User: The target is a riboflavin kinase from an unclassified Acidobacteriota bacterium, and the starting design is a 65-residue minibinder.

Target: MQNAGANPFRVRGLVMSGAGRGAEFLSLEWVQKELRRQLFLIPYPGTLNLRVPPEDRDALFARRHSFLRIADPASPECPGYLERVILRANGGVCPSAYLILPELTMYNDVLEIISAYNLRQKLNLQDGDAVDVEEFLGG

Starting design: MFFFYFQQIFRKIKDDPELKKAYEEYKKVAAEAEKSGDKKEGKKKRRAASVVVVSIAMRLHAEAQ

Folding the sequences together gives this model.
Amino acid sequence: MQNAGANPFRVRGLVMSGAGRGAEFLSLEWVQKELRRQLFLIPYPGTLNLRVPPEDRDALFARRHSFLRIADPASPECPGYLERVILRANGGVCPSAYLILPELTMYNDVLEIISAYNLRQKLNLQDGDAVDVEEFLGG
Amino acid sequence: MFFFYFQQIFRKIKDDPELKKAYEEYKKVAAEAEKSGDKKEGKKKRRAASVVVVSIAMRLHAEAQ
Repeated sequence: MQNAGANPFRVRGLVMSGAGRGAEFLSLEWVQKELRRQLFLIPYPGTLNLRVPPEDRDALFARRHSFLRIADPASPECPGYLERVILRANGGVCPSAYLILPELTMYNDVLEIISAYNLRQKLNLQDGDAVDVEEFLGG
Repeated sequence: MFFFYFQQIFRKIKDDPELKKAYEEYKKVAAEAEKSGDKKEGKKKRRAASVVVVSIAMRLHAEAQ
């Protein structure tokens, strides 16, 4: 079967220390509602944040309109773009995670990742660990 | 600045005239970048405009605290 479109992306990032606020924001009603409606996802209350090369983030951002768009209904001006990814780290694999690319950001070298799983626990991650992020090709 | 956190800030201050003006400029620059195929100059301008919007939003948020 022929895959139309661009080659699947793959980027490597390093685990960043988190601000610890992911649980708070992922528990918000509009967030839960949008993730369930759009992705059938009940997220683990935390984000995995990765430092990535700016050129790799730019390449992903350029493709953002092919990803799933979400926004707070009260402020549709600030969308995020989600795409399902496979994470590989420390010899383990998580085949079910989502990267998020905000339209507006001050950073050019960060990816945010969410999942139904506690990714740090599932992949035995510590700050500074390398994580490979690969596009999920469906099937 | 992470997506979900910025959403909570933005929804509280999005009607500020300075922020609205910066956001309109961002939209214009982003559209132009996409029309030109996201070439180096277009990407640079869009990114600069994005930083302006976020910087204004963060300042307004801090002033409201």

How does the binder sit?

Expert: Its first helix places Phe3 against the target's Trp30, Ile70, Pro79, Gly80, Ile100 and Pro102, and Phe4 against the target's Phe25, Leu26, Trp30, Val31 and Ile100. Farther along, binder residues Gln7, Phe10, Arg11 and Lys14 follow the target loop from Asp72 to Cys78. The second and third helices cover another target loop, around Glu103 to Met106.

Every structure here, and every gain, loss or tie, is computed rather than measured. Each trial is compared with the reference, the best design so far.

User: What does F4L do?

Expert: It is predicted to bind worse. Leu4, in the first helix, still reaches the target's Phe25, Leu26, Trp30 and Val31, but loses Ile100. Leucine keeps the hydrophobic character but probably fills this space less completely than a phenyl ring. The starting design remains the reference.

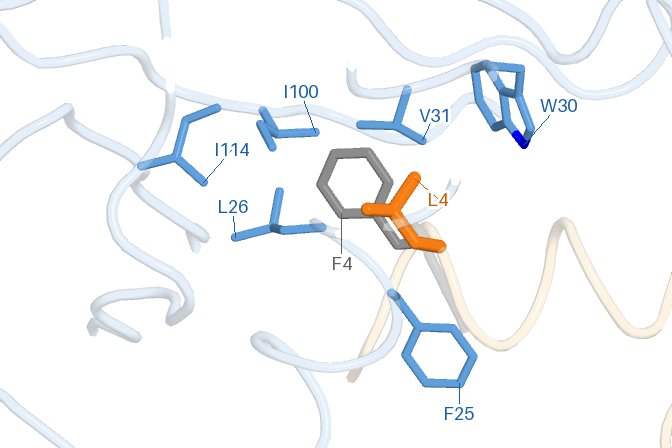
F4L near target Phe25, Trp30 and Ile100, with the old side chain gray, the new one orange and target residues blue. In every panel, a dashed line is a polar contact in that particular model; the text counts only contacts that most of the models share.

User: And F3L+K14D?

Expert: Computed binding goes down sharply, and the binder shifts. Leu3 touches only the target's Phe25, giving up the hydrophobic pocket and the backbone hydrogen bond to Glu112. In the loop after the first helix, Lys14 reaches the target's Ala74, Ser75 and Glu77, whereas Asp14 has no lasting partner and could be repelled by that glutamate. Either substitution may contribute, and neither is kept.

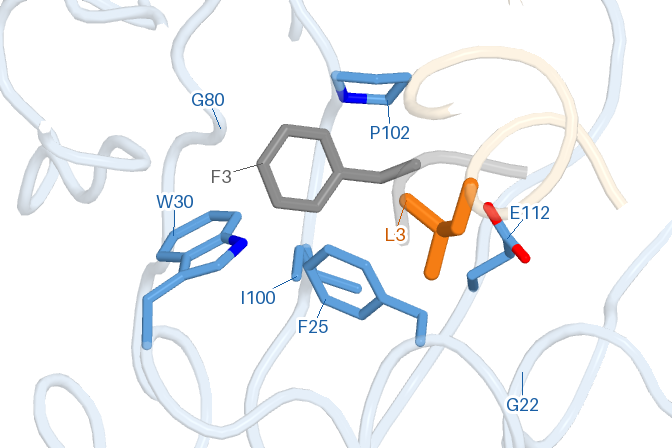
F3L with target Phe25, Trp30, Ile100 and Pro102.

User: How does F10W fare?

Expert: It is a better predicted binder. Phe10, in the first helix, lies against the target's Ser75, Glu77 and Cys78. Trp10 keeps Cys78, reaches Leu104 and forms a hydrogen bond with Glu77. The indole seems to suit this partly polar site because it offers both a broad ring and an NH donor. This design becomes the reference.

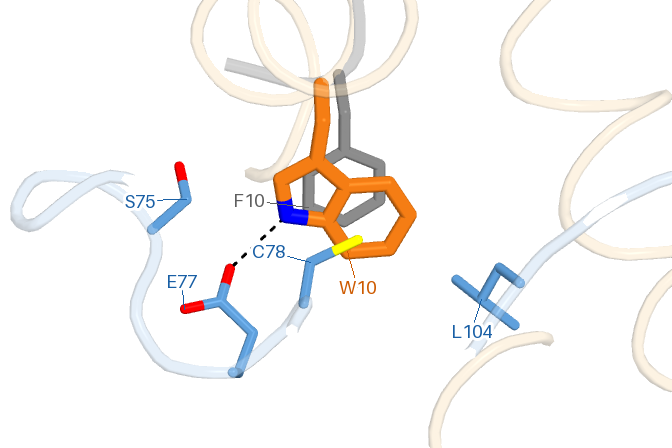
F10W with target Ser75, Glu77, Cys78 and Leu104.

User: What about F3I+V53I?

Expert: The pair is computed to be strongly unfavorable. Ile3 leaves the pocket and touches only the target's Glu112, while the binder's Phe4 loses Leu26, Trp30 and Val31. In the third helix, Ile53 meets the target's Leu104 just as valine does. The contacts point toward position 3, although its effect is not isolated. The reference stands.

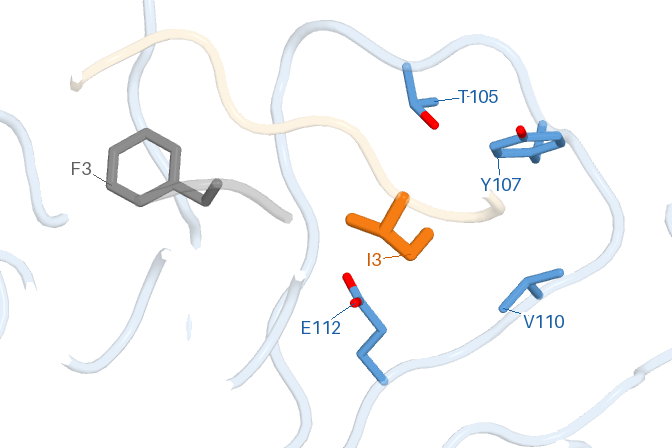
F3I with target Thr105, Tyr107 and Glu112, the old binder laid onto the new pose.

User: What happens with F3R?

Expert: The variant is predicted to bind far worse and is dropped. Arg3 forms a salt bridge with the target's Glu112 and leans on Tyr107, but the pocket contacts vanish, the pose moves, and the binder's Phe4 again loses much of its packing. A charged side chain apparently cannot replace the ring that seats this end of the helix.

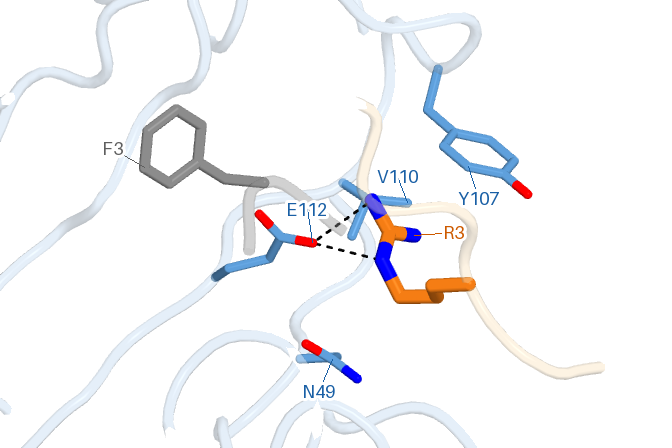
F3R with target Asn49, Tyr107 and Glu112, the old binder laid onto the new pose.

User: And F3R+Y26S?

Expert: It is far inferior by the score. No reliable placement of the binder emerges, so new contacts cannot be described. Besides Phe3, it removes the second helix's Tyr26, which hydrogen-bonds to the target's Glu103 and rests against Glu103 and Leu104. Since F3R alone is already very costly, serine's share is unclear. Both are discarded.

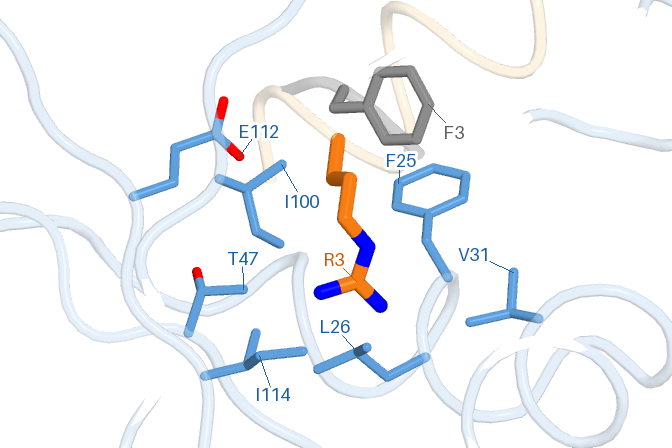
F3R with target Phe25, Leu26, Ile100 and Glu112, the variant laid onto the earlier design's pose.

User: What does E34Q do?

Expert: Computed binding is essentially unchanged. Glu34, in the second helix, forms a salt bridge with the target's Arg64, while neutral Gln34 only grazes His65. That charge pair seems to add little, perhaps because water competes for it. The reference keeps Glu34.

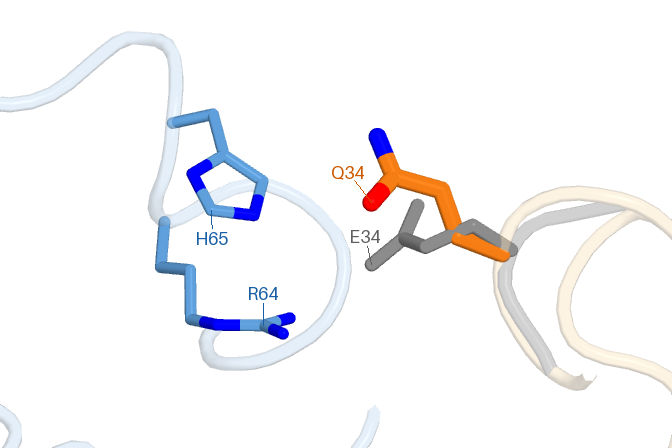
E34Q with target Arg64 and His65.

User: How about R11Q+R46T?

Expert: This is a poorer predicted binder. In the first helix, Gln11 trades arginine's salt bridge with the target's Asp72 for contact with Ala74. In the third, the shorter Thr46 hardly reaches the target's Phe61, on which Arg46 rests. Either loss could explain the decline, and both arginines stay.

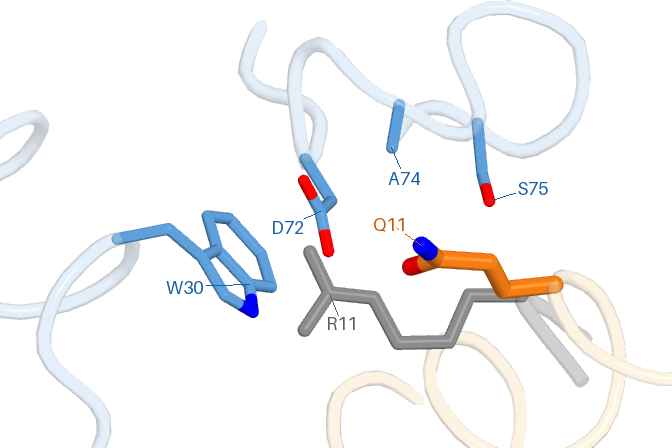
R11Q with target Trp30, Asp72, Ala74 and Ser75.

User: What comes of Y26K?

Expert: Computed binding goes down steeply, and the model finds no dependable pose. Lysine might seem a match for the target's Glu103, but Tyr26 hydrogen-bonds to both that residue's side chain and its backbone while covering Leu104. A flexible, charged chain probably cannot reproduce this pairing of ring and hydroxyl. Tyr26 is retained.

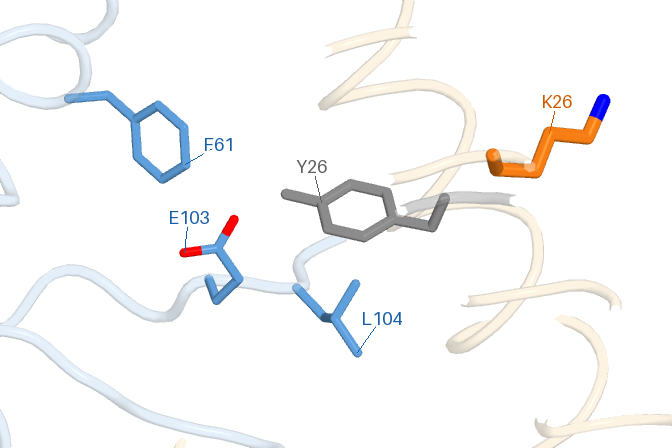
Y26K with target Phe61, Glu103 and Leu104, the variant laid onto the earlier design's pose.

User: And Q7M+R47F?

Expert: Together they are computed to be favorable. Met7, in the first helix, lies against the target's Trp30 and Cys78, giving up glutamine's hydrogen bonds to the Asp72 and Cys78 backbones. In the third helix, Arg47 only brushes the target's Asn108, whereas Phe47 spreads over Met106, Tyr107 and Asn108. Added nonpolar contact is a plausible cause, though this trial cannot divide the credit. Both enter the reference.

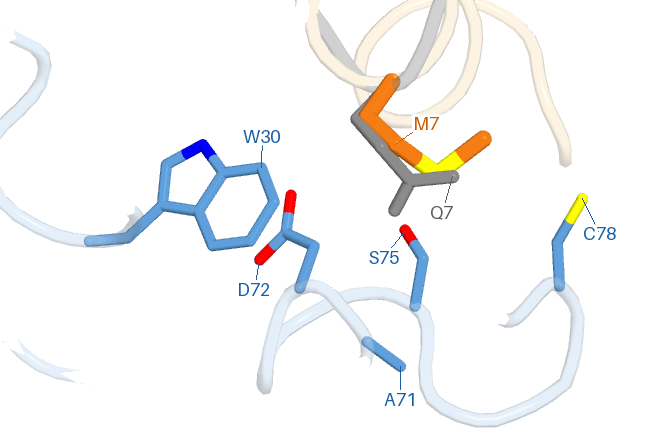
Q7M with target Trp30, Asp72, Ser75 and Cys78.

User: What does F4I do?

Expert: It is a much poorer predicted binder. Ile4 touches the target's Gly22 and Phe25 but loses Leu26, Trp30, Val31 and Ile100. It does no better than leucine at replacing the ring, and branching close to the backbone may further limit its reach and fit in the helix. Phe4 stays.

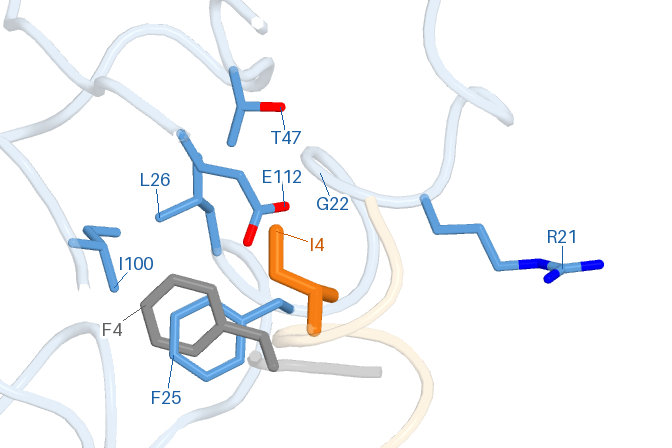
F4I with target Gly22, Phe25, Leu26 and Ile100.

User: And F4M+V51L?

Expert: That combination is predicted to bind much worse and is set aside. Met4 holds the target's Phe25, Leu26 and Val31 but misses Trp30 and Ile100. Leu51, in the third helix, meets the target's Met106 as valine does. The result fits a preference for a ring at position 4, but a cost from V51L cannot be excluded.

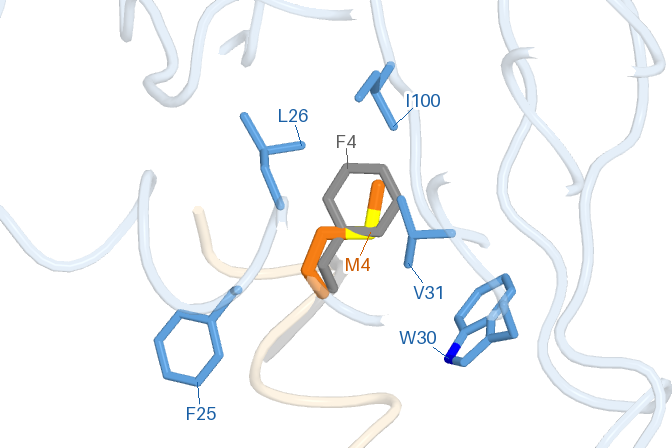
F4M with target Phe25, Leu26, Trp30, Val31 and Ile100.

User: How does Y5E+D16N fare?

Expert: It is superior by the score. Glu5, in the first helix, keeps tyrosine's contact with the target's Phe25 and adds a salt bridge to Arg21. The binder's Phe2 also gains the target's Phe25 and Leu26. Position 16, in a loop, has no stable target contact as either aspartate or asparagine. The charge pair is the likelier explanation, and both substitutions pass into the reference.

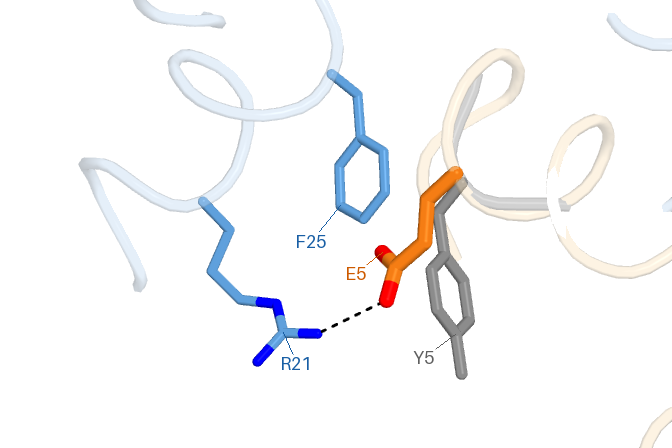
Y5E with target Arg21 and Phe25.

User: What about E5A?

Expert: Computed binding goes down. Ala5 still touches the target's Phe25, but the Arg21 salt bridge is gone, and the binder's Phe2 loses Phe25, Leu26 and Thr47. This supports a real role for Glu5 in the model, possibly including positioning the start of the chain. The reference is unchanged.

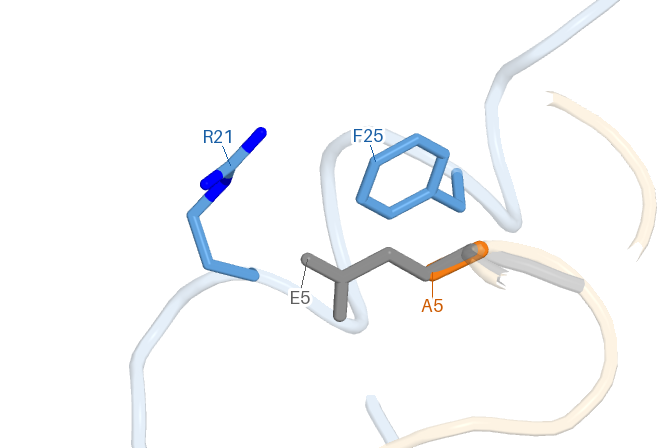
E5A with target Arg21 and Phe25.

User: And M7I+V53L?

Expert: The pair is inferior by the score. Ile7 keeps the target's Trp30 and Cys78 and adds Asp72, while Leu53 keeps Leu104. Elsewhere, the binder's Tyr23 loses Leu104, and its Lys14 and Glu34 lose hydrogen bonds to the target. The contacts at the substituted positions do not explain the decline, and neither change is kept.

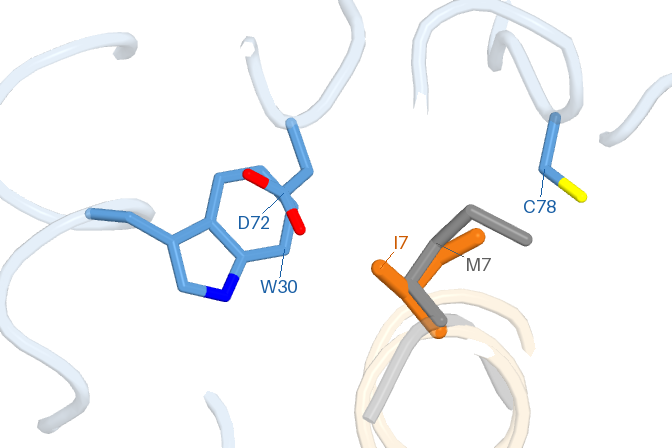
M7I with target Trp30, Asp72 and Cys78.

User: What does M7Q do?

Expert: It is about level by the score. Gln7 still rests on the target's Trp30 and replaces methionine's packing on Cys78 with a hydrogen bond to that residue's backbone. Either chemistry seems acceptable, which suggests that R47F supplies most of the gain from Q7M+R47F, although the background now differs. The reference keeps Met7.

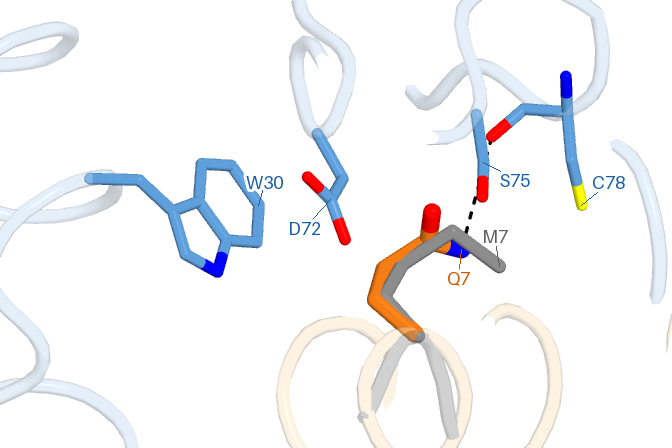
M7Q with target Trp30, Asp72, Ser75 and Cys78.

User: Which design is best overall?

Expert: The one carrying Y5E+Q7M+F10W+D16N+R47F. It is predicted to bind far better than the starting design, and its interface is modelled with confidence.

Final design: MFFFEFMQIWRKIKDNPELKKAYEEYKKVAAEAEKSGDKKEGKKKRFAASVVVVSIAMRLHAEAQ

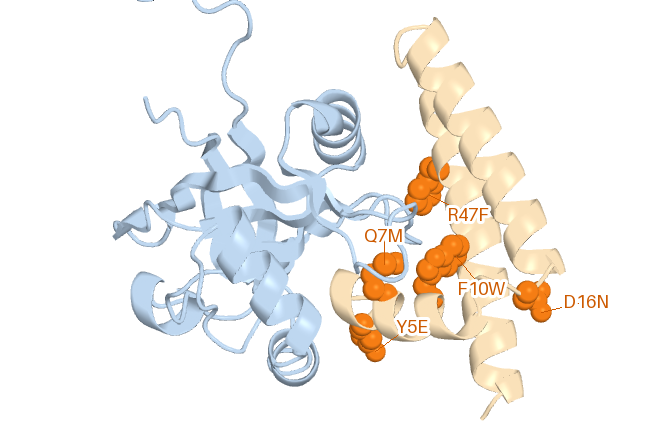
The final complex, with the target pale blue, the binder pale orange and the side chains that differ from the start as orange spheres.

User: So what does this target want from a binder?

Expert: The predictions favor aromatic anchors: binder Phe3 in the pocket by the target's Pro79, Ile100 and Pro102, Phe4 against Leu26, Trp30 and Val31, and Tyr26 on Glu103 and Leu104. They also favor tryptophan at binder position 10, by the target's Cys78 and Leu104, and probably phenylalanine at 47, over Met106 and Tyr107.

Among the binder's charged residues, they favor glutamate at position 5, facing the target's Arg21, and keeping Arg11 and Arg46, which are only tested together. Position 7 accepts methionine or glutamine, and position 34 glutamate or glutamine. The changes to avoid are aliphatic replacements for the rings at positions 3 and 4, and positive side chains at 3 or 26, even with an acidic target residue nearby.